The target is a bacterial N-acetyltransferase domain-containing protein: MSPKTREAAEKGLPNALFTVTLYDKDRLIGMGRVIGDGGTVFQIVDIAVLKSYQGQGYGSLIMEHIMQYIKGVAVESTYVSLIADYPADKLYTKFGFIPTEPDSGGMYIKY

Our starting binder is a nanobody, numbered sequentially along its chain: QVKLEESGGGLVQAGGSLRLSCAASERTVVNYLMAWFRQAPGAEREFVAVISPLGGFTYYADSVKGRFTISRDNAKVTVYLQMNNLKREDTAVYFCAVQTTRISLGPAEGYDYWGQGTQVTVSS

A model of the two together, with the target as the first chain:
């Protein structure tokens, strides 16, 4: 999970279309978010499970909630994307995500 | 305003089977984690089983593992509890519940909406 400043989080988090949080009692142990315009383009961001909780199906649990949300709002021509940190690409392949290569690739700038 | 309605309870002999159903009033329930709990007379409500929106994650209390199966049919907005090899200790009111705000691994905390319950009585 990439760290975010408080300022960026305060600006961005209220604008998420859908947020999933996973708790063990009061401890936040996993999350995922969907951002986008609500129709043509969606991006899945911040999929994360704390290391000590990995390997127990929690990433799939988070993705199930996200994919069910998207299924309910997606229409013809809706495009859903994400950036998969290797080796986590197997998780996303299970839900039907396809690499964009060789036709395209990811690009970024970090401030 | 989610409404949950359980059905399928009744009287059954030990070793027998029952299938409980829980129908939800709002289609949005298919997006959420759903669970069964139970409460025996004089006891606190206890967790029985939970299922994820697509059914890929399930979890059971140790006392029912191997005997009970949770499932769901999202087209009917309904969750089921198949109870096999019933024991006298399974006698309780069974409740379905849904989490709509966050996913919690703890007990009943985090479940926002509850059904009215259905009685299961296991006779010797």
């Amino acid at each position: 999970m990439s760290p975010k400043t408080r300022e960026a989080a305060e600006k961005g988090l209220p604008n998420a279309l859908f947020t999933v949080t996973l708790y063990d009692k009061d401890r936040l142990i996993g999350m995922g978010r969907v951002i986008g315009d609500g129709g043509t383009v969606f991006q899945i961001v911040d999929i994360a499970v704390l290391k000590s909780y990995q390997g127990q199906g929690y990433g799939s649990l988070i993705m199930e909630h996200i994919m069910q949300y998207i299924k309910g709002v997606a229409v013809e021509s809706t495009y859903v994307s994400l950036i998969a940190d290797y080796p986590a690409d197997k998780l996303y392949t299970k839900f039907g995500f396809i690499p964009t290569e060789p036709d395209s690739g990811g690009m970024y700038i970090k401030y | 305003q989610v409404k949950l309605e359980e059905s399928g309870g009744g009287l059954v002999q030990a070793g027998g089977s029952l299938r409980l159903s829980c129908a939800a009033s709002e289609r949005t329930v298919v997006n959420y984690l759903m669970a069964w709990f139970r409460q025996a007379p004089g006891a606190e409500r206890e967790f029985v089983a939970v299922i994820s929106p697509l059914g890929g994650f399930t979890y059971y209390a140790d006392s029912v593992k191997g005997r009970f199966t949770i499932s769901r049919d999202n087209a009917k907005v309904t969750v089921y509890l198949q109870m096999n090899n019933l024991k006298r200790e399974d006698t309780a009111v069974y409740f379905c519940a849904v989490q709509t705000t966050r996913i919690s691994l703890g007990p009943a905390e985090g479940y926002d909406y509850w059904g009215q319950g259905t009685q299961v009585t296991v006779s010797s």

Nothing here rests on measurement; every structure and every effect on binding is predicted.

We begin with L54P/G56E/I103V/L105F in the binder. In CDR2, L54 and G56 hydrogen-bond through their backbones to target E64. In CDR3, I103 and L105 pair with the backbone of a target strand and lie against its L22. For the binder in complex with the target, this is predicted to be a strongly affinity-reducing change. No reliable pose emerges. Proline may disrupt the backbone bonding to E64, but we cannot separate the four substitutions, and we keep the starting design.

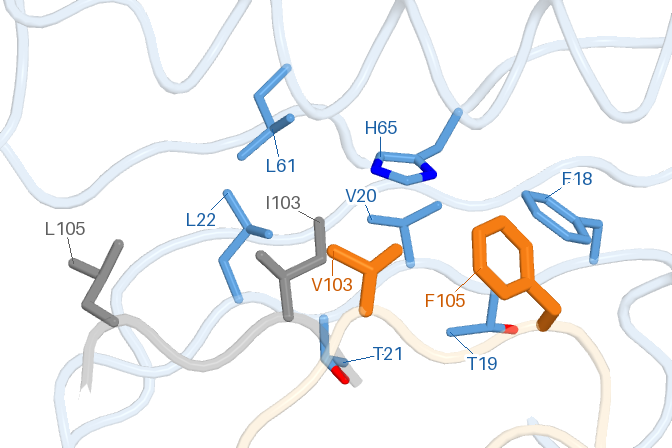
I103V and L105F near target V20, T21, L22, L61 and H65, with old side chains in gray, new ones in orange and target residues in blue. Here and below, any dashes link polar atoms that lie close in one sampled model; a bond that most other predictions lack is treated as absent in the text.

The next step is T100I, at a CDR3 residue with no lasting target contact. Checked in silico, it looks like a downgrade. The binder's placement becomes uncertain, and the contacts do not explain why.

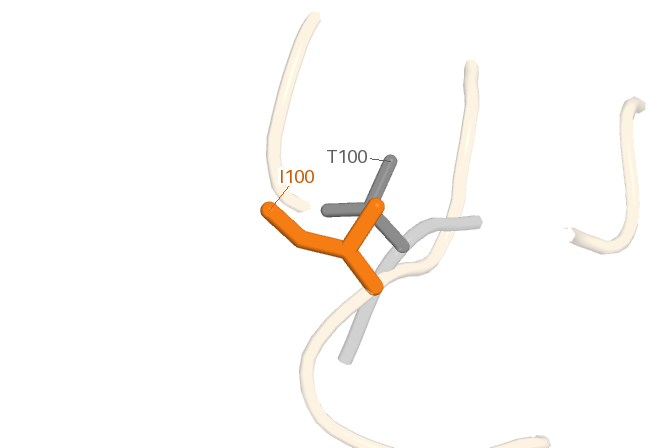
T100I, with no target residue near enough to draw.

Now take N31D/P53M/L54F/G106F. Binder N31, P53 and L54 lie along the target helix carrying E64, H65 and Q68, while G106 grazes target K25. Against the best design so far, predicted affinity is far lower. There is no dependable pose to inspect, though the larger side chains at 53 and 54 might crowd the helix.

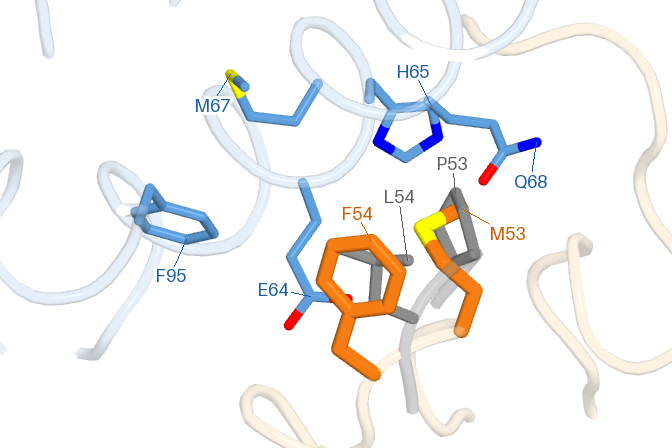
L54F and P53M beside target E64, H65, M67, Q68 and F95.

I103A shortens a binder side chain that reaches both the target strand, at V20, T21 and L22, and the helix, at L61 and H65. It is expected to lower affinity. The complex is no longer modelled with confidence, plausibly because alanine is too small to fill this largely hydrophobic space.

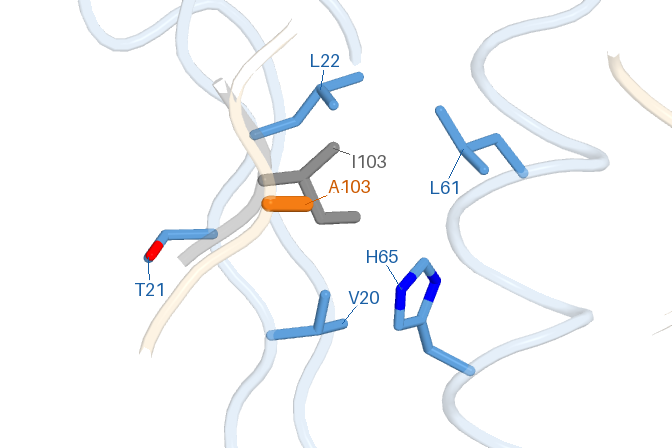
I103A among target V20, T21, L22, L61 and H65.

Back in CDR2, S52N replaces a serine that hydrogen-bonds to target E64. In the modelled complex, this is a sharply affinity-reducing change, and no clear binding mode remains. Asparagine can form hydrogen bonds too, so its extra size may be the difficulty.

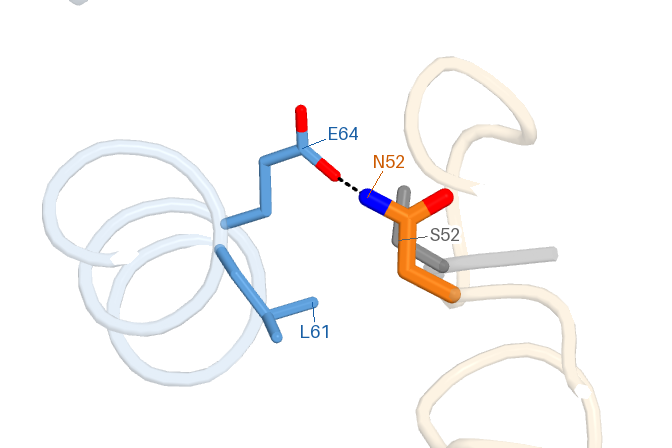
S52N next to target L61 and E64.

S52G removes that same side chain, and with it the hydroxyl available to target E64. In silico, it looks like a major upgrade, and it becomes the best design so far. G52 only brushes target L61 and E64, but its neighbours gain: binder L54 reaches target F95, and binder F57 adds a contact with target G57 and a backbone hydrogen bond to E64. Meanwhile, binder I103 loses target V20, L61 and its backbone bond to T21. Glycine probably lets CDR2 settle more closely around the glutamate, which outweighs those losses.

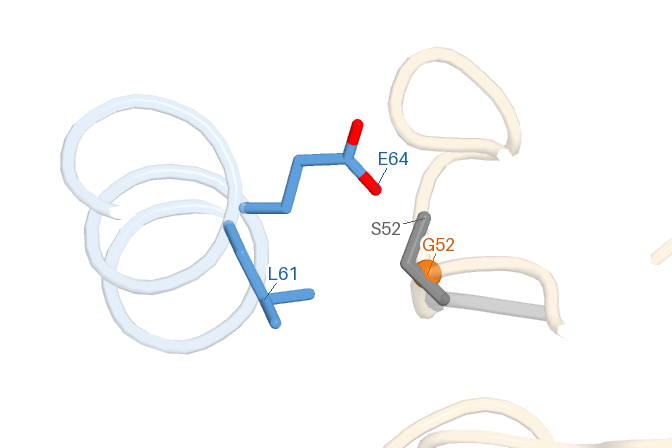
S52G next to target L61 and E64.

With G52 in place, we try R102S. This CDR3 arginine rests on target Y23, hydrogen-bonds to the backbone of K25 and forms a salt bridge with D26. Predicted affinity comes out lower than for the best design so far. Serine keeps only the Y23 contact. Binder I103 regains its backbone bond to target T21, apparently too little to repay the lost polar interactions.

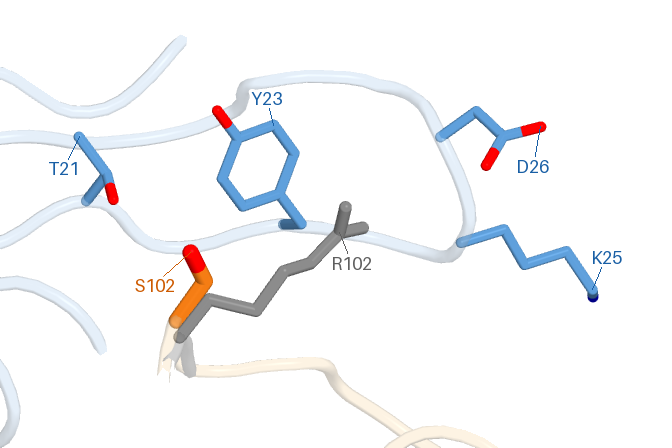
R102S with target T21, Y23, K25 and D26.

In CDR1, V30S changes a valine that just skims target Q68. This substitution is expected to lower affinity. S30 makes a backbone hydrogen bond to Q68, so the contacts offer no clear reason for the decline.

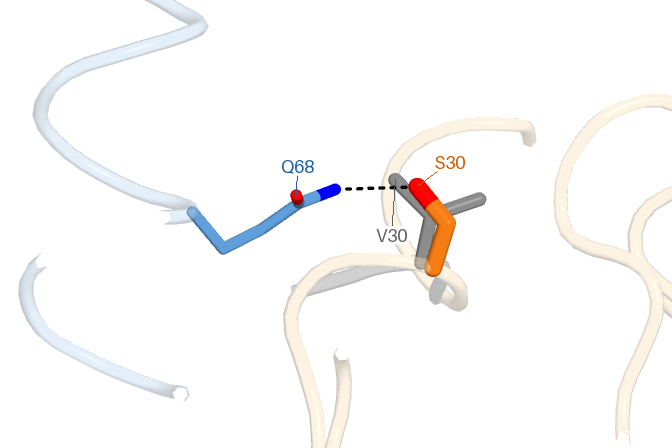
V30S beside target Q68.

Next comes L54Y/G55Y/R102I/I103T. Binder L54 and G55 hold target E64 through their backbones, R102 pairs with target D26, and I103 sits against target L22 and H65. The combination is computed to be strongly affinity-reducing, and it yields no trustworthy pose. Bulk in the CDR2 turn, the missing charge and a smaller, polar residue at 103 could each contribute.

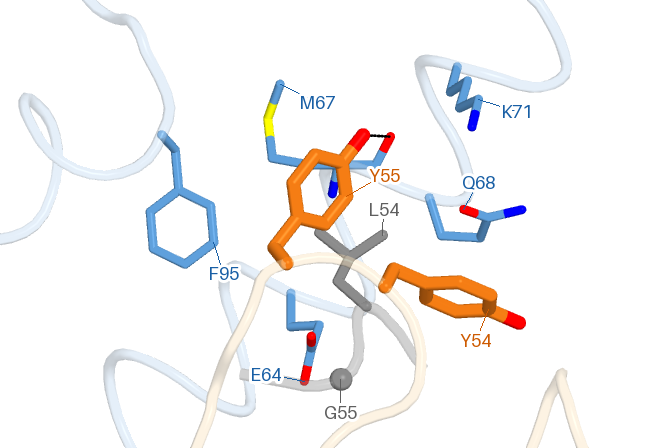
L54Y and G55Y near target E64, M67, Q68, K71 and F95.

R102D reverses the charge of the arginine that contacts target Y23, K25 and D26. Checked computationally, it looks like a downgrade. Aspartate stays against Y23 and hydrogen-bonds to target T21, while binder I103 recovers target V20 and its backbone bond to T21. But the links to K25 and D26 are gone, and an acid near D26 is probably unwelcome.

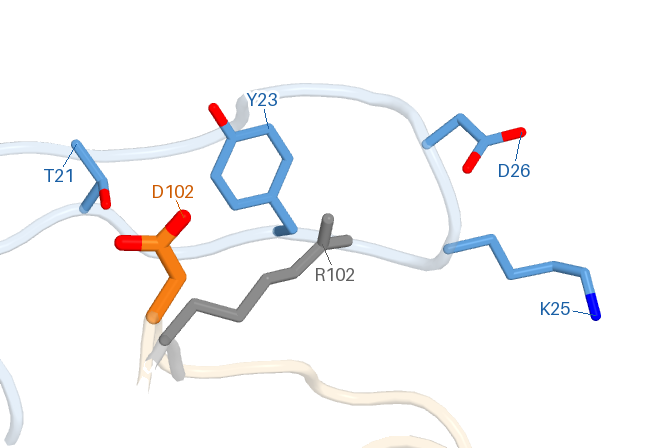
R102D with target T21, Y23, K25 and D26.

Consider G52K/R102N/S104H/L105I. Binder G52 lies close to target L61 and E64, R102 makes its salt bridge, S104 lightly meets target Y23 and K25, and L105 leans on target L22 and Y58. Relative to the best design so far, modelled affinity is far lower. The binder cannot be placed reliably. Lysine at 52 is a reasonable suspect, given how asparagine fares there, but this step does not isolate it.

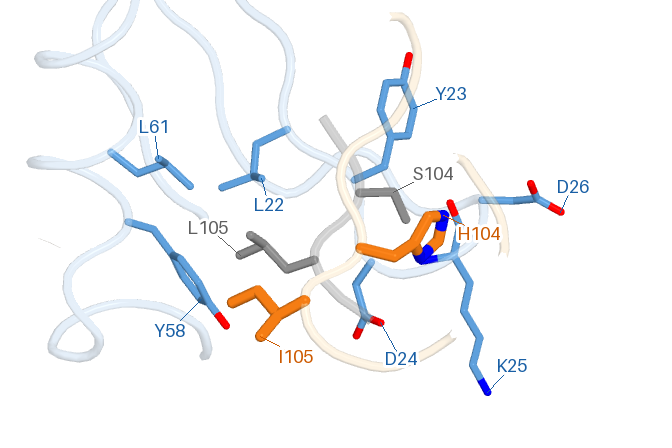
L105I and S104H, laid onto the earlier design's pose, near target L22, Y23, K25 and Y58.

G106E puts an acid at a CDR3 position that has no persistent contact with the target. It is expected to raise affinity, and we carry it forward alongside S52G. E106 makes no stable contact either. Instead, binder I103 now lies against target V20 and T21 and restores its backbone bond to T21, while binder L105 leaves target L22. The benefit may be indirect, with the replacement of a flexible glycine favoring a loop shape that pairs better with the strand.

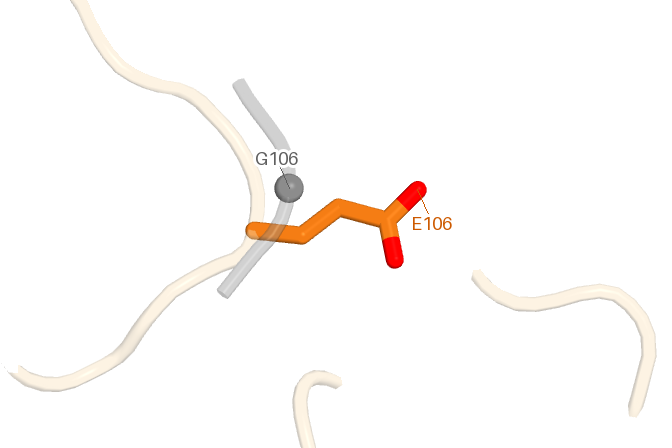
G106E, with no target residue within drawing range.

Now we try R102A. In the current design, the arginine touches target Y23 and bonds to the backbone of K25, but shows no salt bridge to D26. For this complex, the change is predicted to be about affinity-neutral, and we do not adopt it. Alanine still contacts Y23. With the salt bridge already absent, there is probably less to lose than when serine or aspartate takes this position in the earlier design.

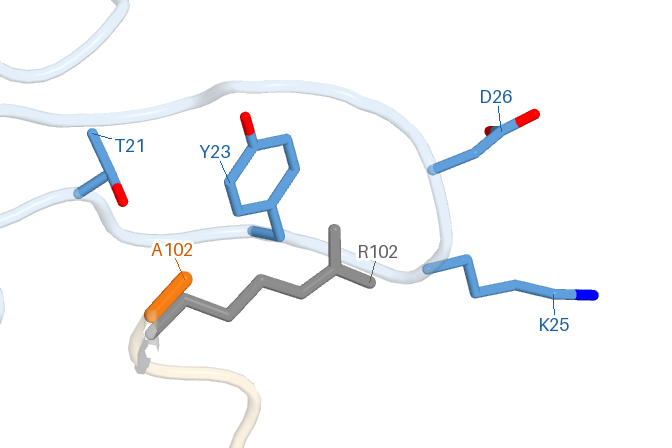
R102A with target T21, Y23, K25 and D26.

F57H alters the CDR2 ring that covers target G57, Y58 and L61, at a residue whose backbone bonds to E64. In silico, this looks like a major downgrade. Histidine keeps L61 and the backbone bond but loses G57 and Y58. That patch seems to need the larger, more hydrophobic ring.

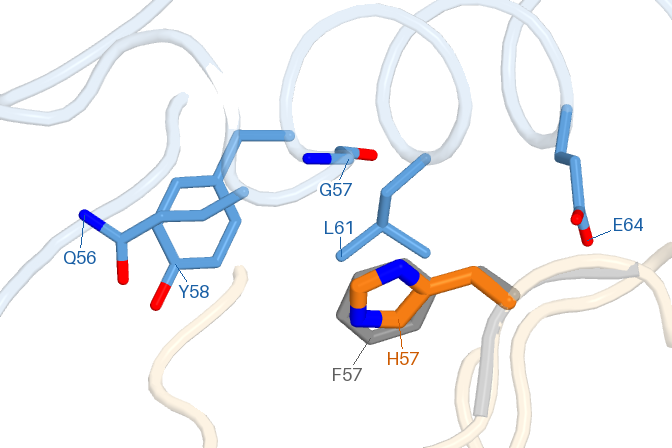
F57H against target Q56, G57, Y58, L61 and E64.

The next step is L33E/P53A/L54D/R102S. Binder L33 touches target L61, P53 and L54 together cover target E64, H65, Q68 and F95, and R102 meets target Y23 and K25. Predicted affinity is far below that of the best design so far, with no convincing pose. Trading two leucines for acids near target E64 could cost hydrophobic contact and add repulsion, although the individual effects are unresolved.

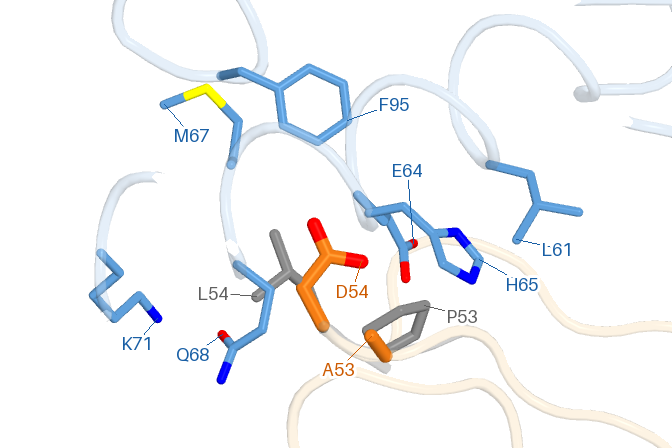
L54D and P53A, laid onto the earlier design's pose, near target E64, H65, Q68 and F95.

L54S changes only the leucine that rests against target E64, Q68 and F95. It is expected to lower affinity. Serine preserves the backbone bond to E64 and adds another hydrogen bond to it, but no longer reaches Q68 or F95. The nonpolar coverage appears to be worth more than the added bond.

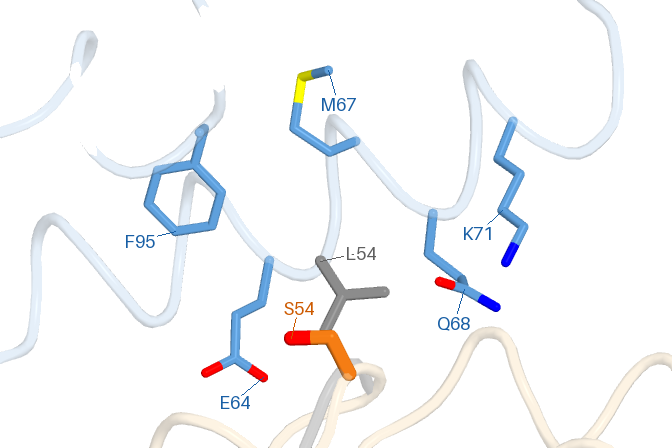
L54S near target E64, M67, Q68, K71 and F95.

Now consider V30P/T101G/R102A/S104R. Binder V30 grazes target Q68, T101 has no consistent partner, R102 contacts target Y23 and K25, and S104 just reaches Y23. In the modelled complex this is an affinity-enhancing change, and all four substitutions are carried forward. R104 now lies on Y23 and takes over the hydrogen bond to the K25 backbone, while A102 also touches Y23. P30 and G101 add no contacts, and binder N31 stops packing against target Q68. Moving the arginine is an attractive explanation, but proline and glycine may also reshape their loops, so the credit belongs to the set.

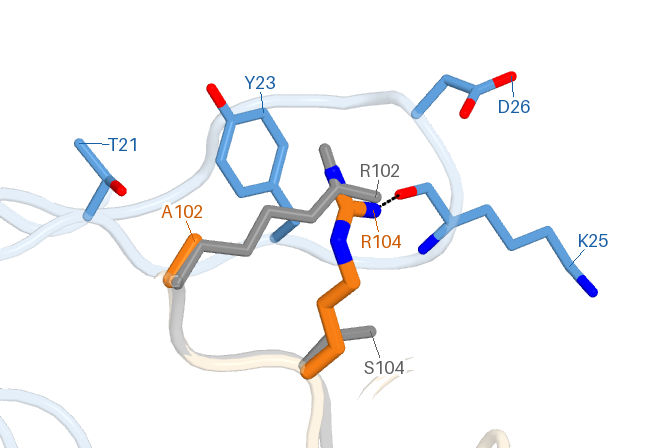
R102A and S104R with target T21, Y23, K25 and D26.

I103Y puts an aromatic ring where isoleucine now contacts target V20, T21, L22, L61 and H65. Checked in silico, it looks like a large downgrade. Tyrosine keeps the backbone pairing and gains a hydrogen bond to H65, yet loses the packing against T21 and L61. Taken with the alanine result, this suggests a space suited to a medium-sized, branched hydrophobic side chain.

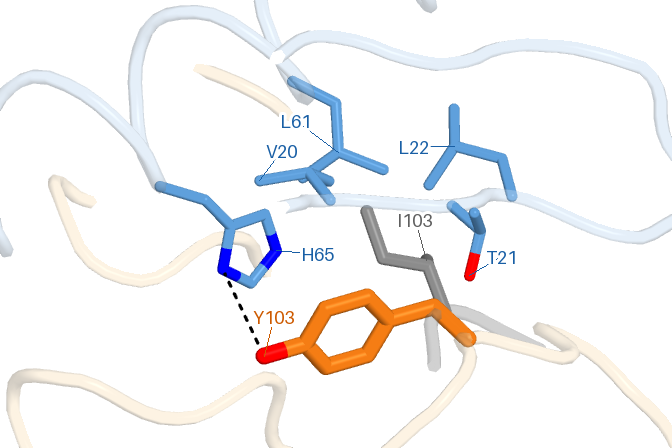
I103Y among target V20, T21, L22, L61 and H65.

In CDR1, L33I moves the branch point of a leucine that now rests on target H65. Against the best design so far, predicted affinity is lower. Isoleucine makes only glancing contact with target L61 and H65, perhaps because branching nearer the backbone leaves less bulk at the helix.

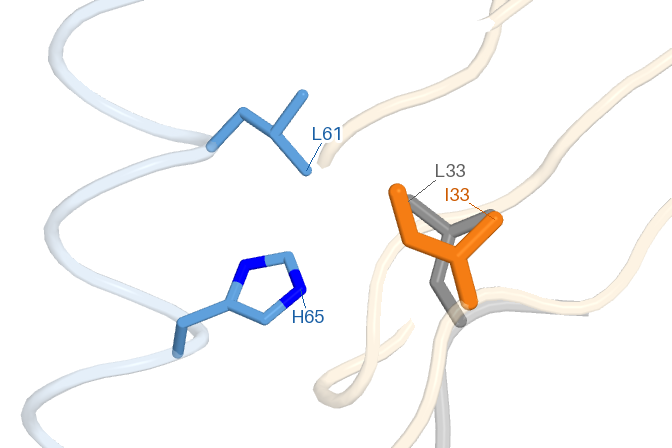
L33I beside target L61 and H65.

The best design overall therefore carries V30P/S52G/T101G/R102A/S104R/G106E. It is predicted to bind far better than the start, and its interface is modelled with confidence.

Here is its sequence: QVKLEESGGGLVQAGGSLRLSCAASERTVPNYLMAWFRQAPGAEREFVAVIGPLGGFTYYADSVKGRFTISRDNAKVTVYLQMNNLKREDTAVYFCAVQTGAIRLEPAEGYDYWGQGTQVTVSS

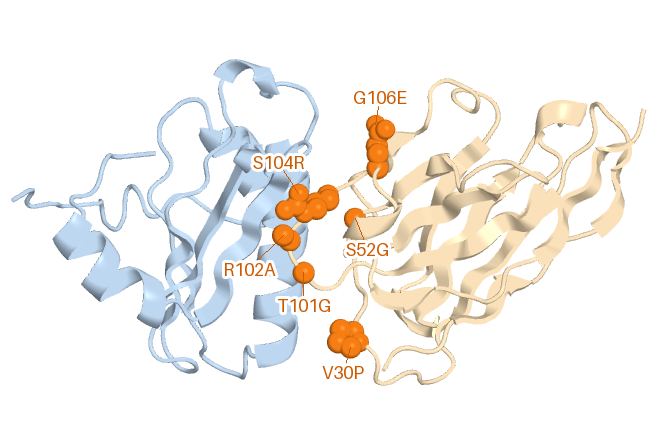
The whole final complex, with the target in pale blue, the binder in pale orange and the side chains that differ from the start as orange spheres.

So what does this target want from a binder? At the helix, the predictions favor a CDR2 turn whose backbone, from 54 to 57, gathers around target E64, with glycine at 52 apparently making room. Around that polar centre they favor hydrophobic side chains: binder L54 toward target Q68 and F95, binder F57 over target G57, Y58 and L61, and binder L33 against target H65. Binder P53, G55 and G56 belong to this surface too, although none is tested alone.

At the strand, they favor isoleucine at binder position 103, pairing its backbone with target T21 and Y23 while its side chain fills the space between strand and helix. They also favor a CDR3 arginine that reaches target Y23 and the K25 backbone, supplied in the final design from 104, with alanine at 102. Binder L105 covers target Y58, and glutamate is preferred to glycine at 106, probably through loop shape.

The predictions argue against enlarging binder position 52, against making 103 much smaller or aromatic, and against more polar replacements at 54 and 57. In particular, they discourage giving up close packing for an extra hydrogen bond, a trade that lowers predicted affinity at both 54 and 103.